# Designing a minibinder for a MarR family regulator

This site asks a binder to cover hydrophobic patches while satisfying the charged side chains and exposed backbone between them. The target is a MarR family transcriptional regulator from Lysinibacillus endophyticus, and the binder has 70 residues. Every structure, gain, loss and neutral effect here is a computational estimate, not a measurement.

Target: MKINSSLIETVMNSLFVAKKTFEALPPLPPGIKPIYHRVLNLLYLNKEQEKEFRVSELSVALDMQLPNMTKIINEMTDSGLVQKVRSNQDKRAVFIQITEEGTDYFINHVLVYRKRLQEEFEDIDEEDCYTMIRMIHTIQKKIQKAYDRNGEM

Starting binder: MRRRLNEDDFSEWELFEMKFFGGLFSFSLLERVADELDLKSWEDIKEYYSKYYTEEQLEEMKRLAEILFQ

Structure prediction before any mutation:
Amino acid sequence: MKINSSLIETVMNSLFVAKKTFEALPPLPPGIKPIYHRVLNLLYLNKEQEKEFRVSELSVALDMQLPNMTKIINEMTDSGLVQKVRSNQDKRAVFIQITEEGTDYFINHVLVYRKRLQEEFEDIDEEDCYTMIRMIHTIQKKIQKAYDRNGEM
Amino acid sequence: MRRRLNEDDFSEWELFEMKFFGGLFSFSLLERVADELDLKSWEDIKEYYSKYYTEEQLEEMKRLAEILFQ
Repeated sequence: MKINSSLIETVMNSLFVAKKTFEALPPLPPGIKPIYHRVLNLLYLNKEQEKEFRVSELSVALDMQLPNMTKIINEMTDSGLVQKVRSNQDKRAVFIQITEEGTDYFINHVLVYRKRLQEEFEDIDEEDCYTMIRMIHTIQKKIQKAYDRNGEM
Repeated sequence: MRRRLNEDDFSEWELFEMKFFGGLFSFSLLERVADELDLKSWEDIKEYYSKYYTEEQLEEMKRLAEILFQ
């Protein structure tokens, strides 16, 4: 069966509905940027593994430009979510650690919601999830390619 | 010189994922990084991230990379 315009439209509407669903979720607290959650996630997950991160290592791990990562870390330090700690000496190395406030924040604003979603998704087939991820990516590429052809110079 | 991202480079969906899920690894972020850094295999991705991520995190990346590179 060939894909027709009606099916394409229905697929695109489903993506729009999915996006609207996430837009209805609560806003971030004032002064908090989404990228702070990404930093907290990495630091939180590596806390028990004793991996310590300098800002330059966060920059690589999160694929961020170093000046931008430095700015973000300074903002998060000012908000109390992370702290800078000097090494036991090693050379003046400064490491970034999640604080107790940052940990509590991450748990209550990210992990609690993730756990609720995991519970709701418990009966969904894992392979269906990966198929959906691949198909959304494929559809995104096809849509982008269709419009890039008009912008090619 | 600027092969890495800054906070203005993320898509609206990537920002939503960071906001609600923490945003470490999703298919769209992994695809963007692989494309920007010209990573062409799971071994390239593993070599790039292995210093900073645990084996459990790398195993999750591997599943996404298999989809990306198949």

Each trial is compared with the parent, the best design so far. Swaps are always in the binder, and target residues are labelled as such.

## The N-terminal loop and helices 1 and 2

Trial 1, Arg2Asn + Phe10Met, is predicted to bind much more weakly. Met10 meets target Ile35 and Met64 as Phe10 does, while Asn2 loses a faint contact with target Gln65. The aromatic ring may fill this hydrophobic patch better, but neither swap is tested alone.

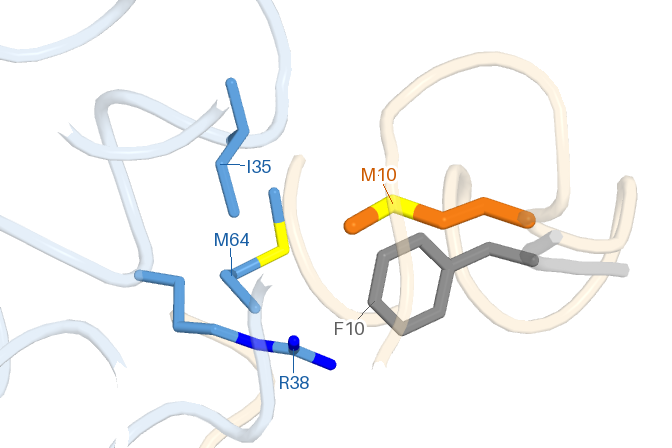
Phe10Met beside target Ile35, Arg38 and Met64, with the old side chain gray, the new one orange and target residues blue. Dashes in these pictures mark polar contacts in a single prediction; the discussion ignores those that don't recur across predictions.

With Phe20Ile + Glu36Arg, trial 2 is predicted to bind more tightly and becomes the parent. Ile20 keeps the helix 1 contact with target Leu25. On helix 2, Glu36 has no lasting partner, whereas Arg36 forms a salt bridge with target Asp63. That pairing is a plausible cause, though Ile20 may contribute.

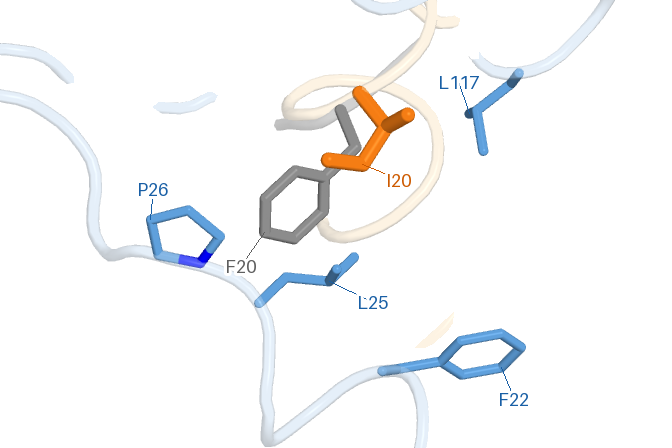
Phe20Ile among target Phe22, Leu25, Pro26 and Leu117.

Gly23Ser, in trial 3, is more likely to bind, by the model, and is carried forward. In the loop after helix 1, Ser23 gives up glycine's backbone hydrogen bond to target Arg38, while neighbouring Gly22 gains one to target Asn41. Serine may favor a useful loop shape, but the contacts leave the reason unclear.

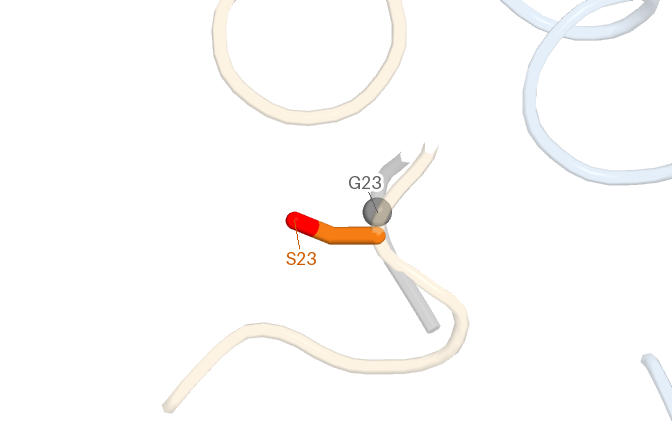
Gly23Ser, with no target residue close enough to draw.

## Helices 3 and 4 and the aromatic contacts

Trial 4 makes Tyr52Trp on helix 3, and predicted binding is essentially unchanged. Tryptophan still rests against target Phe53, Val60 and Ala61 but leaves target Glu57. The larger ring appears to add nothing, so the parent keeps tyrosine.

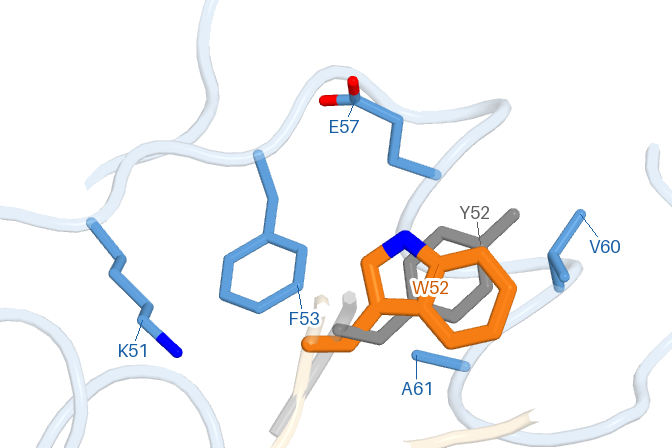
Tyr52Trp near target Lys51, Phe53, Glu57, Val60 and Ala61.

Phe16Ala + Ile67Val, trial 5, is predicted to bind more tightly and takes over as parent. Ala16 stays against target Phe22 but no longer reaches target Leu25. On helix 4, Val67 keeps target Ile133 and adds target His137. Smaller side chains may let the helices settle better, although the credit cannot be divided.

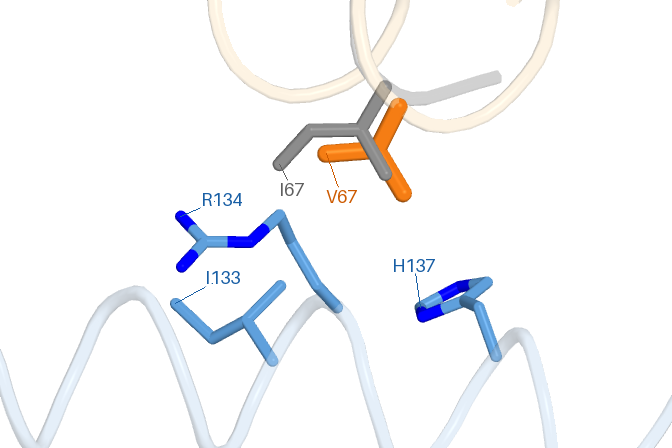
Ile67Val facing target Ile133, Arg134 and His137.

## Along the target's proline-rich loop and around its Asp63

In trial 6, Arg4Pro + Lys19Tyr is much less likely to bind, by the model. Pro4 loses arginine's hydrogen bond to target Ser59 and its contact with target Asp63. Tyr19 keeps lysine's hydrogen bonds to target Pro26 and His37 but loses touch with target Pro27. Either the rigid proline or the bulky ring could be responsible.

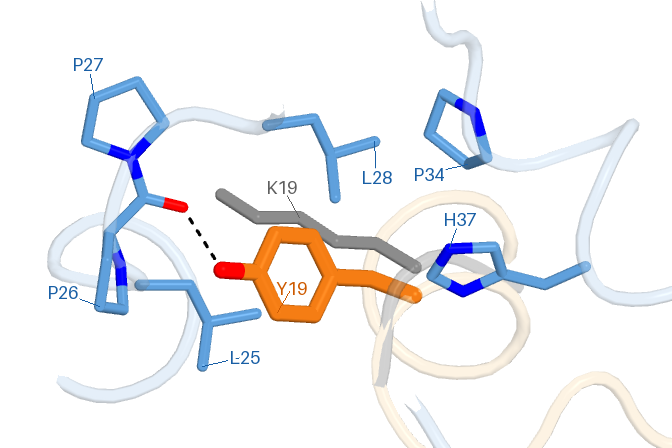
Lys19Tyr alongside target Leu25, Pro26, Pro27, Leu28, Pro34 and His37.

Arg3Leu leaves predicted binding about level in trial 7 and is not kept. Both side chains only graze target Gln65, which suggests that this loop position contributes little.

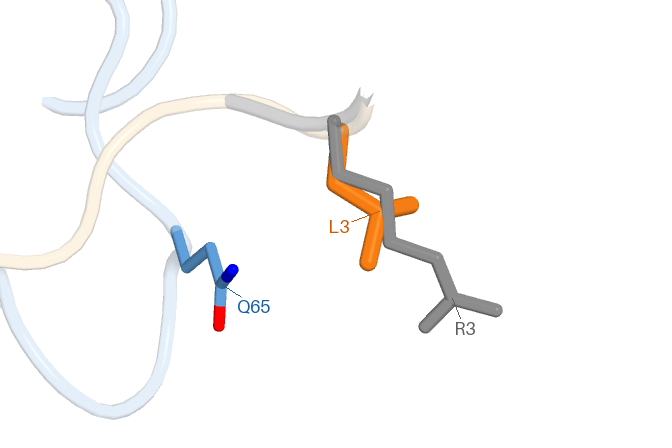
Arg3Leu next to target Gln65.

Trial 8, Arg36Thr, is predicted to bind more weakly. Threonine is short and uncharged, and the salt bridge to target Asp63 disappears. This single swap supports the idea that Arg36 helped in trial 2.

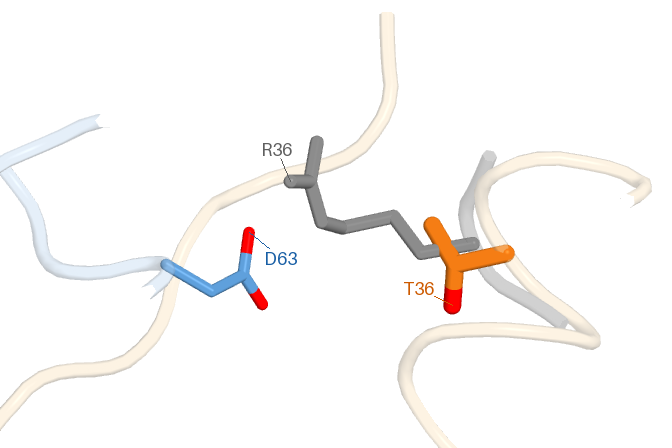
Arg36Thr opposite target Asp63.

For Val33Ile, trial 9, the model sees no real change. Either residue leans on target Asp63 from helix 2, so the extra carbon seems merely tolerated, and valine stays.

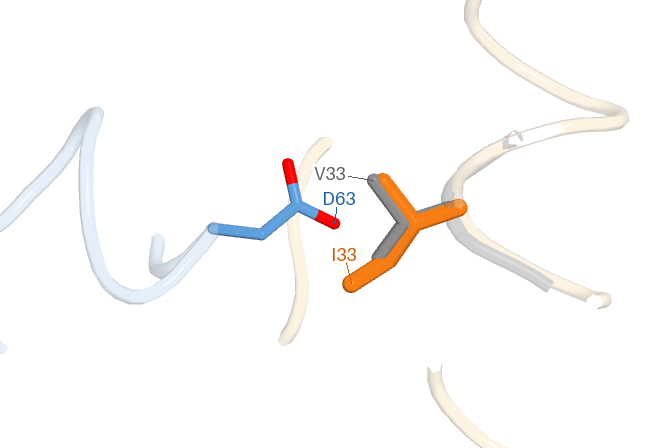
Val33Ile beside target Asp63.

## Helix 1 and the neighbouring contacts

Phe21Leu makes trial 10 less likely to bind, by the model. Phe21 lies against target Leu117 and makes a backbone hydrogen bond with target Arg114. Leucine only brushes these residues and loses the bond, probably because it cannot fill the ring's space.

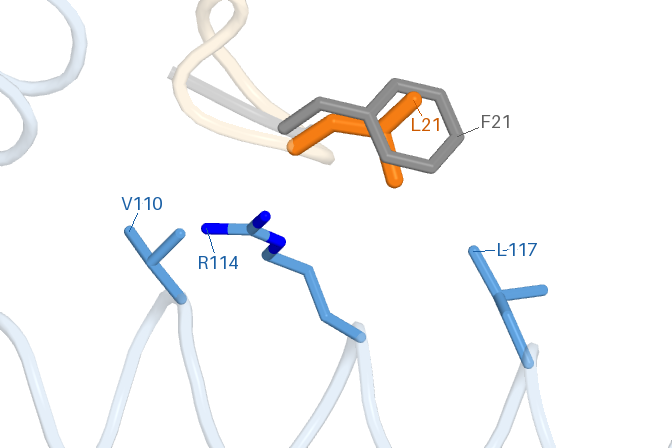
Phe21Leu among target Val110, Arg114 and Leu117.

Trial 11 combines Asn6Asp + Lys19Gln and is predicted to bind about as well as the parent, which stays. Asp6 drops the hydrogen bond to target Gln65 but remains against target Asn68. Gln19 trades target Pro27 for Pro34 and preserves the hydrogen bond to the target's Pro26 backbone. A positive charge at 19 therefore seems dispensable, unless the swaps offset each other.

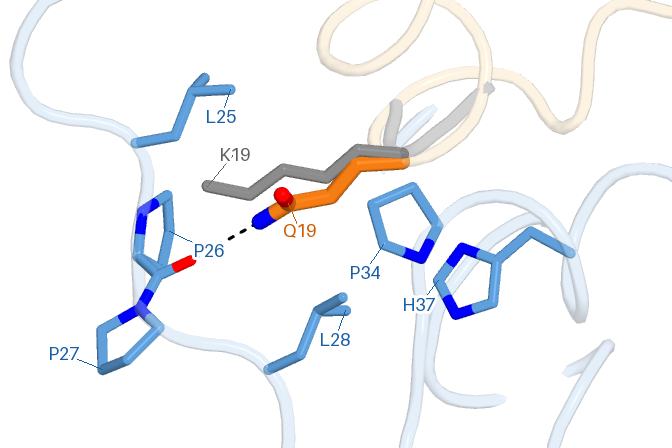
Lys19Gln with target Leu25, Pro26, Pro27, Leu28, Pro34 and His37.

Much weaker binding is predicted for trial 12, Leu29Arg + Arg36Asp. Arg29 reaches target Ala61, Leu62 and Asp63, but brings a positive charge close to target Arg38, which leucine only skims. Asp36 gives up the salt bridge to target Asp63. Arg29 forms a replacement bridge, so the pair shows that such a bridge alone is not enough.

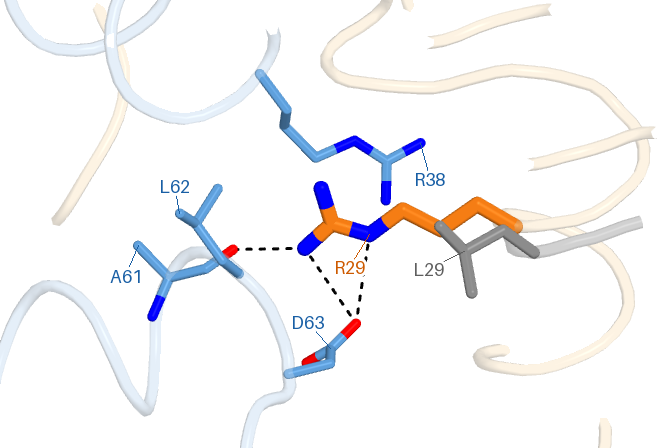
Leu29Arg near target Arg38, Ala61, Leu62 and Asp63.

Leu5Phe, trial 13, makes little difference to predicted binding and is set aside. The backbone-to-backbone hydrogen bonds with target Asp63 and Gln65 survive, and the ring's added contact with target Asp63 brings no evident benefit.

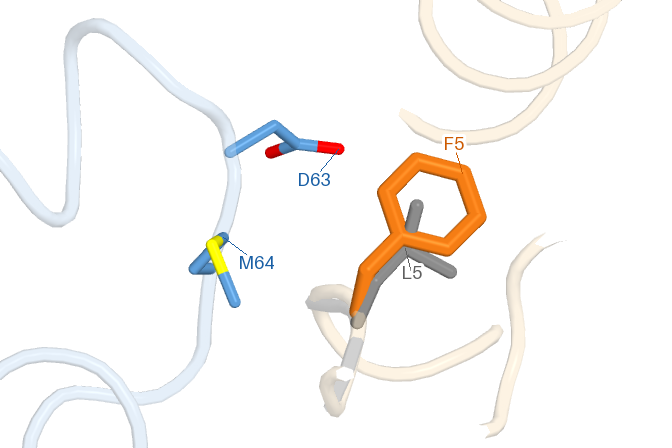
Leu5Phe beside target Asp63 and Met64.

With Phe21Met, trial 14 is predicted to bind more weakly. Methionine touches target Arg114 but loses both the hydrogen bond to it and the contact with target Leu117. As with leucine, hydrophobicity alone seems a poor substitute for the flat ring.

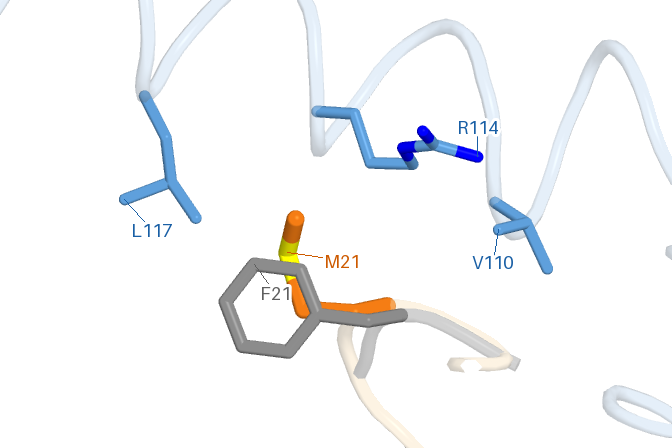
Phe21Met facing target Val110, Arg114 and Leu117.

Trial 15, Lys19Leu, is far less likely to bind, by the model. Leucine still meets target Leu25 and Leu28, but loses target Pro27 and cannot donate a hydrogen bond to the carbonyl of target Pro26. Since glutamine keeps that bond and is tolerated, a polar tip probably matters here.

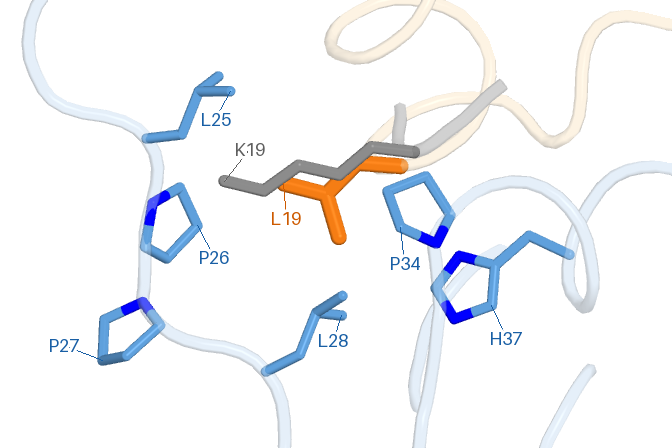
Lys19Leu alongside target Leu25, Pro26, Pro27, Leu28, Pro34 and His37.

## The interface loops and their flanking helices

Leu5Gln + Val33Ile is predicted to bind much more weakly in trial 16. Ile33 still touches target Asp63, but Gln5 loses the backbone pairing with target Asp63 and Gln65. Val33Ile alone is neutral, so glutamine is the likely cause. A hydrophobic side chain at 5 may hold the loop in position.

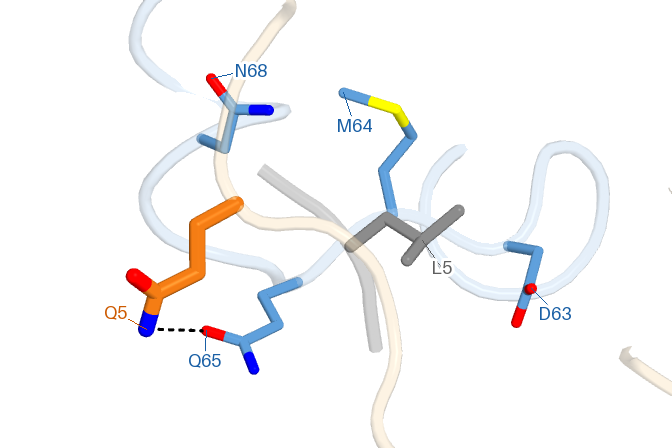
Leu5Gln near target Asp63, Met64, Gln65 and Asn68.

In trial 17, Ala16Phe + Arg36Glu restores two starting residues and is far less likely to bind, by the model. Phe16 makes only glancing contact with target Phe22, despite its size. Glu36 replaces the salt bridge with a like charge near target Asp63. Repulsion fits the other results at 36, though Phe16 may share the blame.

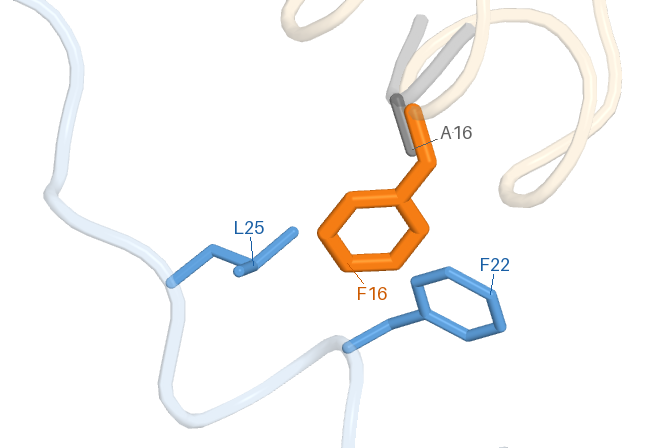
Ala16Phe beside target Phe22 and Leu25.

The model predicts much weaker binding for Glu12Arg + Gly22Phe, trial 18. Neither residue at 12 holds a target contact. Phe22 in the binder keeps the backbone bond to target Asn41 and adds contact with target Arg114, but binder Lys19 and Phe21 lose their backbone bonds to target His37 and Arg114. The ring may distort this turn, although the charge reversal is not tested separately.

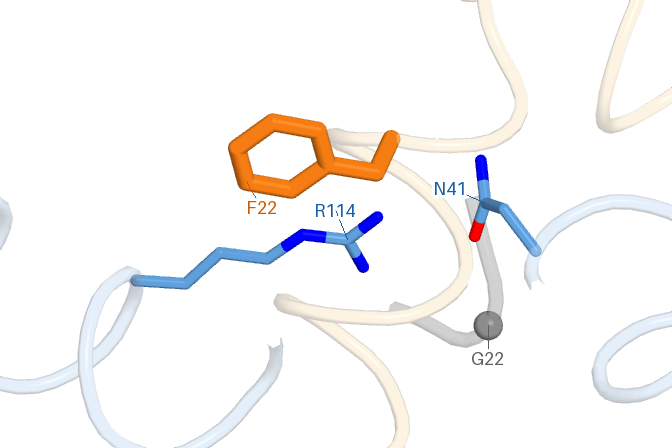
Gly22Phe near target Asn41 and Arg114, with the old binder laid onto the new pose.

Trial 19, Lys19Arg + Gln57Glu, is predicted to bind more weakly. Arg19 retains the hydrogen bonds to target Pro26 and His37 but loses target Pro27. On helix 4, Glu57 still bonds to target Asn46 but leaves target Leu45. These modest changes do not reveal which swap costs more.

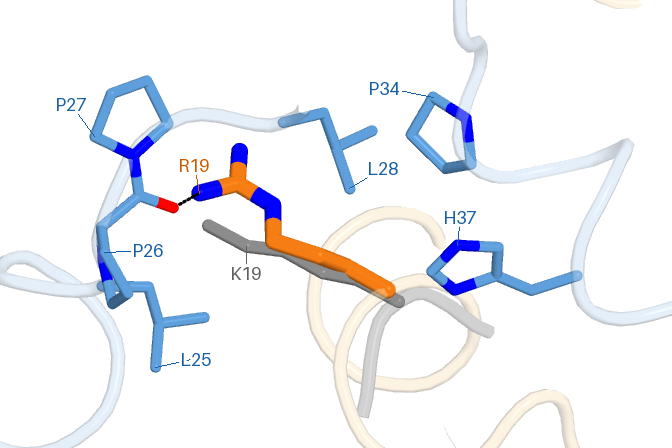
Lys19Arg with target Leu25, Pro26, Pro27, Leu28, Pro34 and His37.

## The whole interface

The best design comes from trial 5 and carries Phe16Ala + Phe20Ile + Gly23Ser + Glu36Arg + Ile67Val. It is predicted to bind much more tightly than the start, and its modelled interface is confident.

Final binder: MRRRLNEDDFSEWELAEMKIFGSLFSFSLLERVADRLDLKSWEDIKEYYSKYYTEEQLEEMKRLAEVLFQ

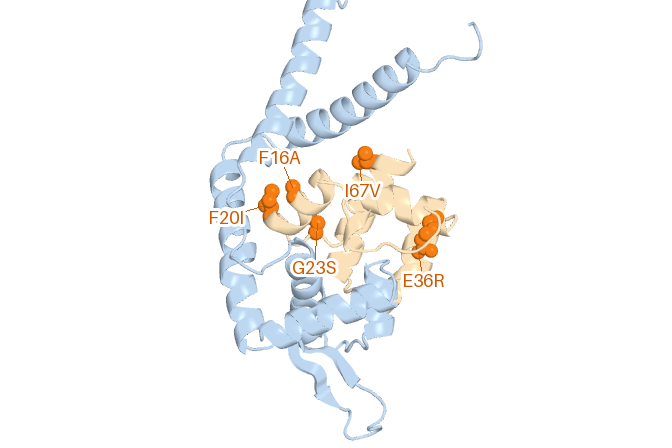
The final complex, with the target pale blue, the binder pale orange and side chains that differ from the start as orange spheres.

The predictions favor arginine at binder position 36 opposite target Asp63, and phenylalanine at 21 against target Leu117. Position 19 suits a slender hydrogen bond donor, lysine or probably glutamine, that reaches the target's Pro26 backbone. Position 5 suits leucine or phenylalanine, with its backbone paired to target Asp63 and Gln65. Serine is preferred to glycine at 23, and either tyrosine or tryptophan at 52 covers target Phe53, Val60 and Ala61.

Paired swaps give softer support for Ala16, Ile20 and Val67 on the target's hydrophobic patches, and for keeping binder Arg4, Phe10 and Gly22. The predictions argue against threonine or an acid at 36, leucine at 19, leucine or methionine at 21, and glutamine at 5, and more tentatively against a bulky residue at 22 or a positive charge near target Arg38.